The target is the hydrogenase maturation factor HypA from Bacillota.

Target sequence, possibly a single domain: MHEIGVVRQVLKTVENFAEENGLEKIDTIVLEIGDLSLVIPKYVEDIYNVIIKGTPFEFTKLKIEVVEGQGICRDCKRAFPIVKNEGYCPRCGKRNADVISGRDFLVKEVIVP

Starting antibody Fv, with heavy and light chains each numbered sequentially: VH: EVQLVQSGAEVKKPGESLKISCKGSGYSFTDYLIGWVRQMPGKGLEWMGIIDPSKSETRYSPSFQGQVTISADKSISTAYLQWSSLKASDTAMYYCARMRGSGMSFYLDIWGQGTMVTVSS VL: DIQMTQSPSTLSASVGDRVTITCRASQSDDDSGAWYQQRPGKAPKLLIYKTSNLESGVPSRFSGSGSGTEFTLTISSLQPDDFATYYCQHRGFFSPAITFGQGTKVEIK

Here is the predicted structure of the unmutated complex.
């Protein structure tokens, strides 16, 4: 499942950060998910809560922030939120944009106690 | 020196309550989880549950959920294991251990000396 | 829940022997295997963590290796103090709990 891979990558990123900084405990992981990614936030949350049991992350909260993916119209050269506009440029009405952001996820922030 | 010192051996009758202690010293007590491990006579190790002393957050093994209470008093660097009504089958050695997190797991890097609990009619 | 099996359950050996103990689990993990030594009448002692990392103060004759569902403890040359019971520890990727193996008793031949 794709979301299993996402959770594994998030936890690996935070693990490396914690080891590099000598951190024993993490309070909250803030995960940013683009709305143009194939990543389903509910599945990520459910998988996370299963995987962390019995680990150093057992009491570590996951906070997911969904961000609007941006496209740039090939004709107008203006950026716009793709999902909100169903891919149509709000200026010219054409469905002719390149995705410039929102296809990925990243660990935005690690909050320590 | 980093150590966990447990309370002394107990001899009890079925139905009695008991609270045993585990005092940490030589380290920042609230920086580590504490786990409790049961060893029945002649048997292996069984993980009972954990506590985060900084938040008093606990998690129990399914086999021990509702059978024991794990608690801590961080002001005196002490964790506790408690029964409201002992059974003869609770006769065992009980260890506390400091849990060092690394990767996706915990490792019990410092162990108490154990508390022998004997429950007999 | 994870199922753990140590092999062998009992092992008879002489000082100087090379000893290998194997732990198999029903689920794979992210390199979370561990080994503990318990001498008679004593608390367990951590030997190996993260499958192959030697705990500080543990003699170099102890080593760990393996991956996935199987990992091993090796004692390259058995010493008198090494006659004890050894427990593996494992956590599967979807397992909510850390599980101990049933133990391997290393006895004098």
């Amino acid at each position: 499942m794709h979301e299993i891979g996402v959770v594994r990558q998030v936890l690996k990123t935070v693990e490396n950060f914690a080891e590099e900084n000598g951190l024993e405990k993490i309070d909250t992981i803030v995960l940013e998910i683009g709305d143009l990614s194939l990543v389903i936030p509910k599945y990520v949350e459910d998988i996370y809560n299963v995987i962390i049991k019995g680990t150093p992350f057992e009491f570590t909260k996951l906070k997911i922030e969904v961000v609007e993916g941006q496209g740039i119209c090939r004709d107008c050269k203006r950026a716009f939120p793709i999902v909100k506009n169903e891919g149509y440029c709000p200026r010219c009405g054409k469905r002719n944009a390149d995705v410039i952001s929102g296809r990925d996820f990243l660990v935005k922030e690690v909050i320590v106690p | 020196e980093v150590q966990l010192v447990q309370s002394g051996a107990e001899v009890k009758k079925p139905g009695e309550s008991l609270k045993i202690s585990c005092k940490g010293s030589g380290y920042s007590f609230t920086d580590y989880l504490i786990g409790w491990v049961r060893q029945m006579p002649g048997k292996g190790l069984e993980w009972m549950g954990i506590i985060d002393p900084s938040k008093s957050e606990t998690r129990y093994s399914p086999s021990f959920q509702g059978q024991v209470t794990i608690s801590a008093d961080k002001s005196i660097s002490t964790a506790y294991l408690q029964w409201s009504s002992l059974k003869a089958s609770d006769t065992a050695m009980y260890y506390c251990a400091r849990m060092r997190g690394s990767g996706m797991s915990f490792y019990l890097d410092i162990w108490g000396q154990g508390t022998m609990v004997t429950v007999s009619s | 829940d994870i199922q753990m099996t140590q092999s062998p359950s009992t092992l008879s050996a002489s000082v100087g022997d090379r000893v290998t103990i194997t732990c198999r689990a029903s689920q794979s993990d992210d390199d979370s295997g561990a080994w503990y030594q318990q001498r008679p009448g004593k608390a367990p002692k951590l030997l190996i963590y993260k499958t192959s990392n030697l705990e500080s103060g543990v003699p170099s004759r102890f080593s760990g290796s393996g991956s996935g569902t199987e990992f091993t403890l090796t004692i390259s040359s058995l010493q008198p103090d090494d006659f004890a019971t050894y427990y593996c520890q494992h956590r599967g990727f979807f397992s909510p709990a850390i599980t101990f193996g049933q133990g391997t008793k290393v006895e004098i031949k």

Every structure and binding outcome here is a computer prediction, not a measurement.

## Candidate 1

What do heavy D52->L in CDR-H2 and heavy G101->Q in CDR-H3 do to the starting design?

Prediction: The pair is expected to reduce affinity. One mutation removes a negative charge, and the other adds a polar side chain. Neither the start nor this candidate has a reliable binding pose, so contacts cannot explain the result. The start remains the working design.

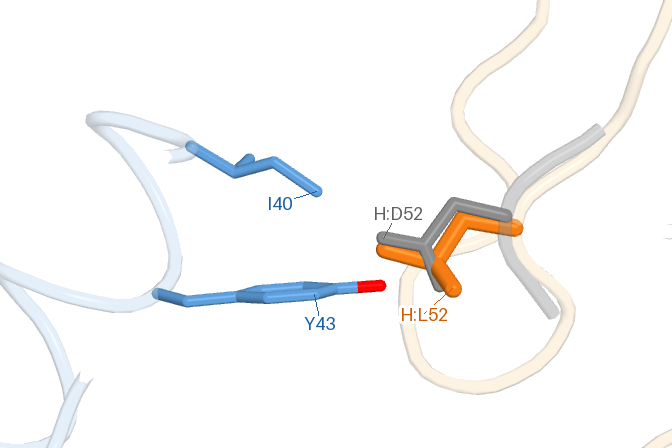
Heavy D52->L, with the old binder overlaid on the new pose, shows the old side chain in gray, the new one in orange and target I40 and Y43 in blue. Throughout, dashed lines are the polar contacts of just the one model drawn; the description keeps to bonds found in a majority of the models.

## Candidate 2

How does heavy R100->L in CDR-H3 fare?

Prediction: This is a poorer predicted binder, and the mutation is dropped. A long, positive side chain becomes a shorter, hydrophobic one, but the pose stays too uncertain to say why that matters.

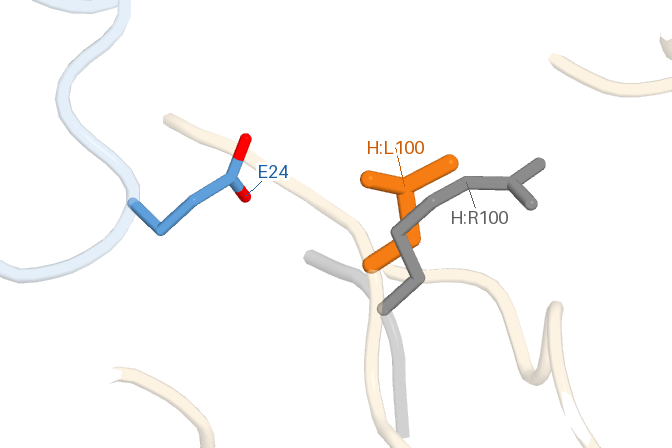
Heavy R100->L is shown with target E24.

## Candidate 3

What comes of changing all three heavy loops, with T30->V, R59->L, S105->Y and F106->Y?

Prediction: The set is a predicted loss and is not kept. It makes CDR-H1 and CDR-H2 more hydrophobic and gives CDR-H3 two tyrosines. No dependable pose emerges, and the four effects cannot be separated.

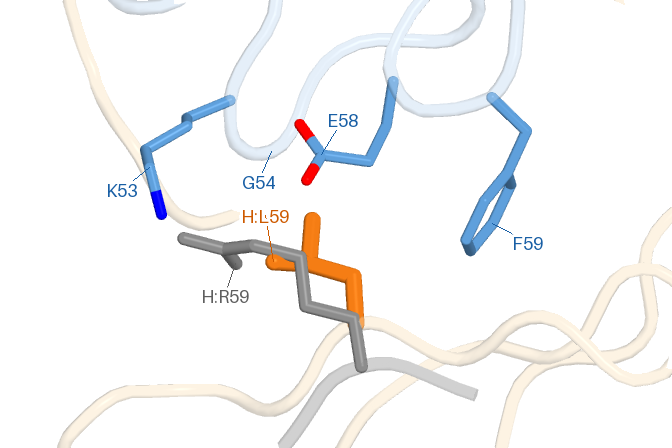
Heavy R59->L is shown with target K53, G54, E58 and F59.

## Candidate 4

What happens with heavy M104->G in CDR-H3?

Prediction: Predicted binding is reduced, so the methionine stays. Glycine removes a hydrophobic side chain and can loosen a loop, but with the placement on the target unresolved, neither can be confirmed as the cause.

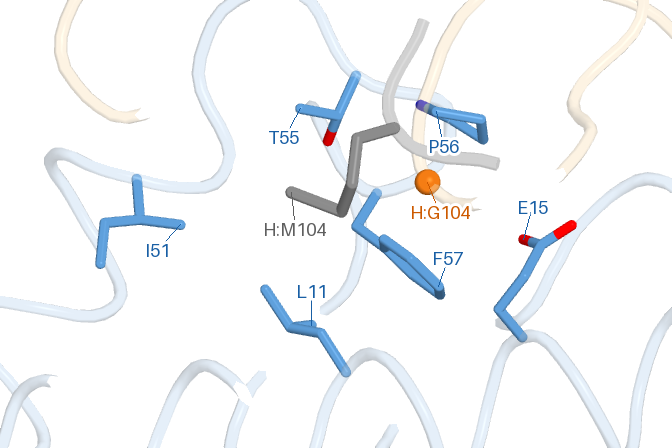
Heavy M104->G is shown with target L11, E15, I51, T55, P56 and F57.

## Candidate 5

What is the effect of heavy G101->R in CDR-H3?

Prediction: It is expected to enhance affinity, and this candidate becomes the working design. A credible pose appears, in which heavy R101 lies against target loop residues E24 and P56 and hydrogen bonds to E24 through its own backbone. Arginine probably suits the site because it offers both length for packing and a positive charge near a stretch rich in glutamates.

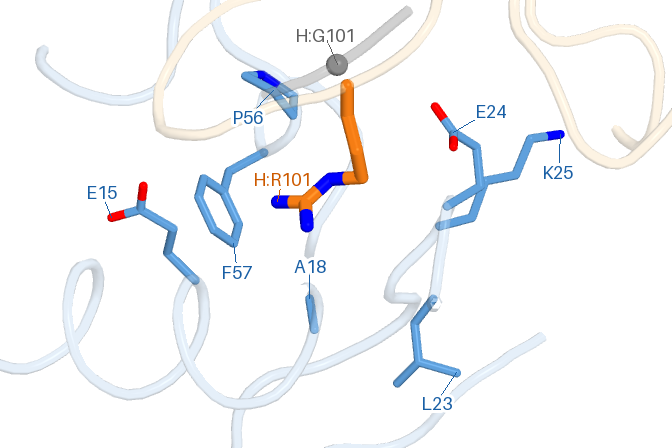
Heavy G101->R is shown with target E15, A18, L23, E24, K25, P56 and F57.

## Candidate 6

How does light R91->K in CDR-L3 compare with the working design?

Prediction: It is a better predicted binder and is carried forward. The arginine rests on target G54 and T55, whereas the lysine keeps G54 and hydrogen bonds to the backbone of target K53.

The heavy chain adjusts too. Its I50 gains target E58, and its R101 gains packing on target A18 and a salt bridge to target E19. Heavy S102 and G103 give up their hydrogen bonds to E19, and heavy M104 leaves target T55. Since the charge is conserved, the benefit may come from a slimmer side chain letting the loops settle differently.

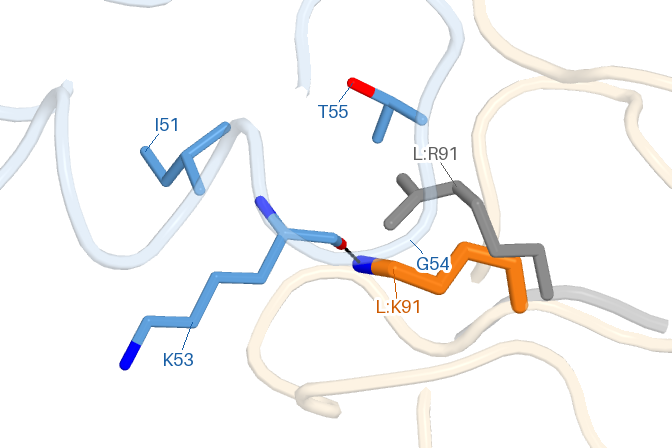
Light R91->K is shown with target I51, K53, G54 and T55.

## Candidate 7

What does light P96->W in CDR-L3 do?

Prediction: The result is a large predicted loss, and the proline stays. Proline only grazes target K53 and G54, while tryptophan packs against K53 and forms a backbone-to-backbone hydrogen bond with G54. However, light F94 loses target I51, and heavy M104 loses target E15. Replacing the rigid proline may reshape the loop at a cost that the new contacts cannot repay.

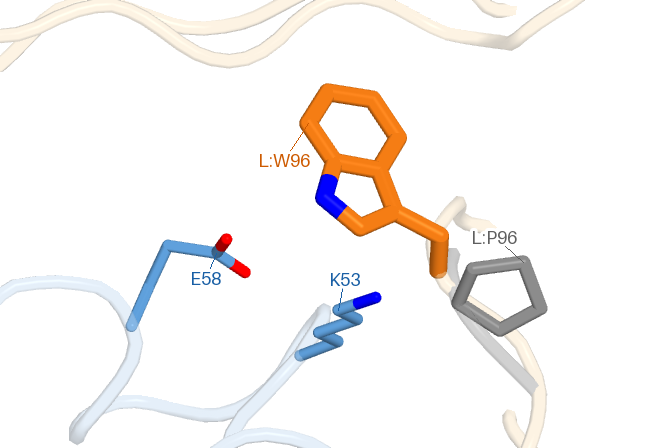
Light P96->W is shown with target K53 and E58.

## Candidate 8

What follows from heavy G103->D in CDR-H3?

Prediction: The mutation is expected to reduce affinity and is discarded. Glycine sits lightly against target E15, E19 and P56. Aspartate makes a backbone hydrogen bond to E15 but brings its negative charge close to E19.

Heavy R101 loses its salt bridge to target E19 and its hydrogen bond to the target L23 backbone, and heavy M104 comes off target E15. New contacts form, from heavy R101 to target E15 and E24 and from light K50 to target E19, but repulsion beside this acidic helix probably outweighs them.

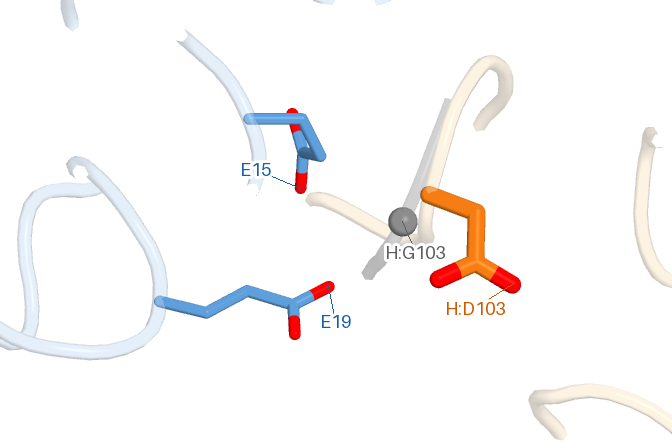
Heavy G103->D is shown with target E15 and E19.

## Candidate 9

How do heavy T30->S and S105->R fare together with light K91->H and F94->V?

Prediction: Predicted binding is reduced, and none is retained. Heavy S30 in CDR-H1 keeps the backbone hydrogen bond to target K25, and heavy R105 in CDR-H3 is as marginal a contact as the serine.

More changes in CDR-L3. Light H91 lacks the hydrogen bond to the target K53 backbone, and light V94 loses the phenylalanine's packing on target I4 and I51, probably because it is too short. Heavy R101 also loses target A18 and its salt bridge to target E15, and heavy I50 loses target E58. The light mutations are plausible causes, though neither is tested alone.

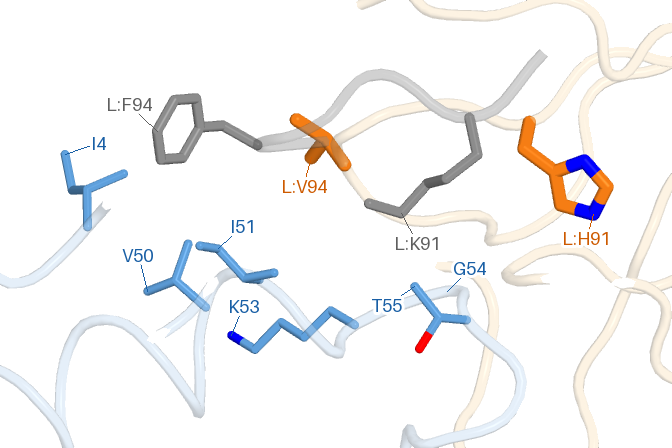
Light K91->H and F94->V are shown with target I4, V50, I51, K53, G54 and T55.

## Candidate 10

What is the result of heavy D52->P in CDR-H2?

Prediction: This is a much poorer predicted binder, so the aspartate stays. Heavy D52 forms a salt bridge with target K25 and packs against target F59, while proline makes no lasting contact. In neighboring CDR-H1, heavy T30, Y32 and L33 lose target K25, E24 and F59, respectively. Heavy M104 gains target T55 and light K50 pairs with target E15, apparently too little to compensate. Both the missing charge and proline's backbone constraint could contribute.

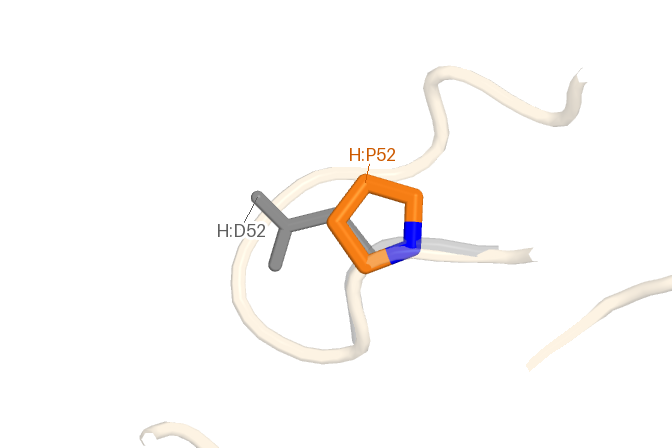
Heavy D52->P is shown with the old binder overlaid on the new pose and no target residue near enough to draw.

## Candidate 11

What do heavy Y32->V in CDR-H1 and light P96->D in CDR-L3 do together?

Prediction: They give a predicted loss and are set aside. The tyrosine ring lies against target E24, a contact the smaller valine does not hold. Light D96 packs on target K53 more than proline does, but forms no salt bridge with it. Heavy D52 adds packing on target K25, while heavy R101 loses its bridge to target E19 and heavy M104 loses target E15. Either mutation could be responsible.

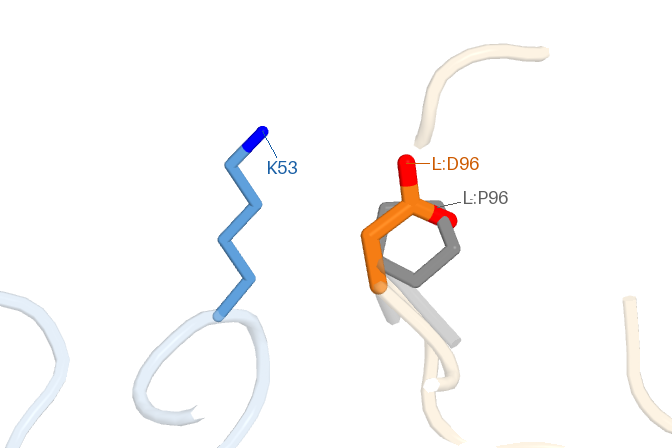
Light P96->D is shown with target K53.

## Candidate 12

What happens when heavy K55->E and R101->H are combined with light F94->Y and S95->R?

Prediction: The combination is expected to reduce affinity sharply and is dropped. The pose becomes unreliable, so only the old contacts can guide an explanation.

Heavy K55 in CDR-H2 pairs with target D27, which glutamate would be likely to repel, although the lysine itself sits near positive target K61. Heavy R101 bridges target E15 and E19, a job ill suited to the shorter, mostly neutral histidine. In CDR-L3, tyrosine adds a hydroxyl where light F94 meets hydrophobic target I4 and I51, and arginine adds a positive charge where light S95 brushes target K53. Any of these could contribute.

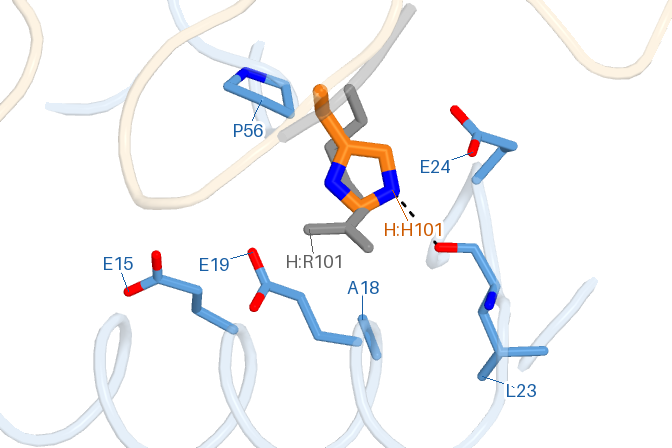
Heavy R101->H is shown with target E15, A18, E19, L23, E24 and P56.

## Candidate 13

How do heavy I50->P in CDR-H2 and heavy F106->L in CDR-H3 fare?

Prediction: Predicted binding is improved, and both join the working design. Proline keeps the isoleucine's packing on target E58 and F59. Leucine keeps the phenylalanine's contacts with target T55 and P56 but gives up G54. Heavy R59 loses its salt bridge to target E58, and heavy R101 stops packing on target E24. The contacts do not account for the gain, and neither mutation can be credited alone.

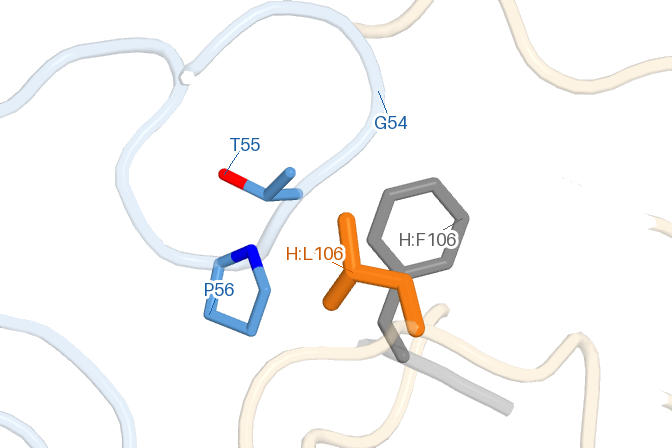
Heavy F106->L is shown with target G54, T55 and P56.

## Candidate 14

What comes of heavy D31->S, R101->G and S105->A together with light K91->R?

Prediction: This is a large predicted loss, and the working design stands. Heavy positions 31 in CDR-H1 and 105 in CDR-H3 remain peripheral. Light R91 adds a hydrogen bond to the target I51 backbone and packing on target T55. Heavy M104 trades target E15 for T55, and light F94 loses target I51.

Heavy G101 only skims target E24 and P56, giving up the salt bridges to target E15 and E19 and the hydrogen bonds to target L23 and E24. That is the likeliest cause, although this set reverses both of the single mutations from candidates 5 and 6.

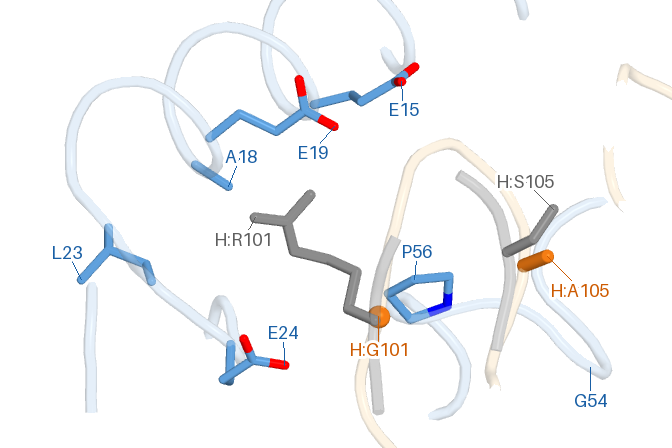
Heavy R101->G and S105->A are shown with target E15, A18, E19, L23, E24, G54 and P56.

## Candidate 15

What is the effect of heavy L33->F, E57->A and L108->F with light F93->I?

Prediction: The set is expected to enhance affinity, and all four are kept. In CDR-H1, heavy L33 packs only on target F59, whereas the broader phenylalanine also reaches target K25, P56 and E58. Heavy A57 in CDR-H2 keeps target F59 while shedding a negative charge. Heavy position 108 in CDR-H3 has no stable target contact in either form. Light I93 in CDR-L3 retains target I51 but loses R8.

Heavy W47, in the framework, gains target G54, and heavy R59 packs on target K53 and regains its salt bridge to target E58. The wider packing of heavy F33 is a plausible explanation, but no variant isolates it.

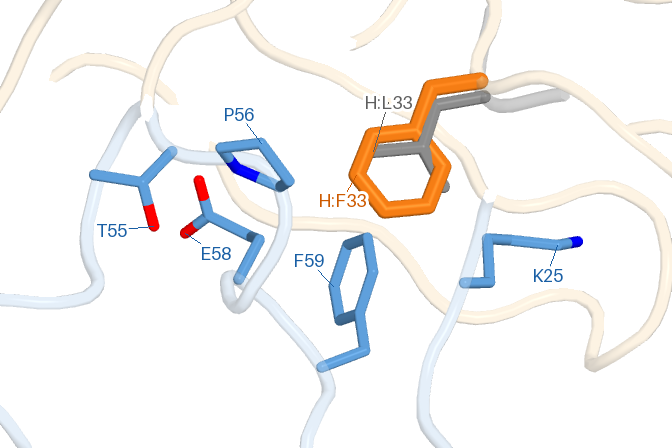
Heavy L33->F is shown with target K25, T55, P56, E58 and F59.

## The overall result

Candidate 15 is the best design, a far better predicted binder than the start, with a confidently modelled interface. It carries heavy L33->F, I50->P, E57->A, G101->R, F106->L and L108->F, plus light R91->K and F93->I.

Final sequence: VH: EVQLVQSGAEVKKPGESLKISCKGSGYSFTDYFIGWVRQMPGKGLEWMGPIDPSKSATRYSPSFQGQVTISADKSISTAYLQWSSLKASDTAMYYCARMRRSGMSLYFDIWGQGTMVTVSS VL: DIQMTQSPSTLSASVGDRVTITCRASQSDDDSGAWYQQRPGKAPKLLIYKTSNLESGVPSRFSGSGSGTEFTLTISSLQPDDFATYYCQHKGIFSPAITFGQGTKVEIK

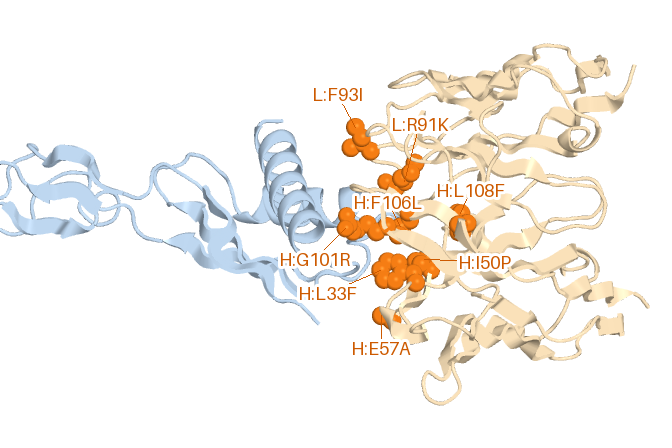
The final complex shows the target in pale blue, the binder in pale orange and the side chains that differ from the start as orange spheres.

## What does HypA want from a binder?

The predictions favor matched charges around a well-packed target loop. Heavy 101 suits a long, positive side chain that reaches target E15 and E19, and heavy 52 suits an aspartate facing target K25. Single mutations support both choices. The final model adds salt bridges from heavy K55 to target D27, heavy R59 to target E58 and light D30 to target R8, though their separate contributions are untested.

The target loop from K53 to F59 is covered largely by nonpolar side chains, including heavy F33, P50 and L106, while lysine is favored over arginine at light 91 beside its backbone. Heavy Y32 lays a ring on target E24, and heavy M104 lies against target L11, E15 and F57. Light I93 and F94 supply hydrophobic bulk for the patch formed by target I4, V50 and I51.

The predictions argue against a negative charge at heavy 103, proline at heavy 52, tryptophan at light 96 and glycine at heavy 101. They also disfavor added local contacts that come at the expense of the packing and charge pairs elsewhere in the interface.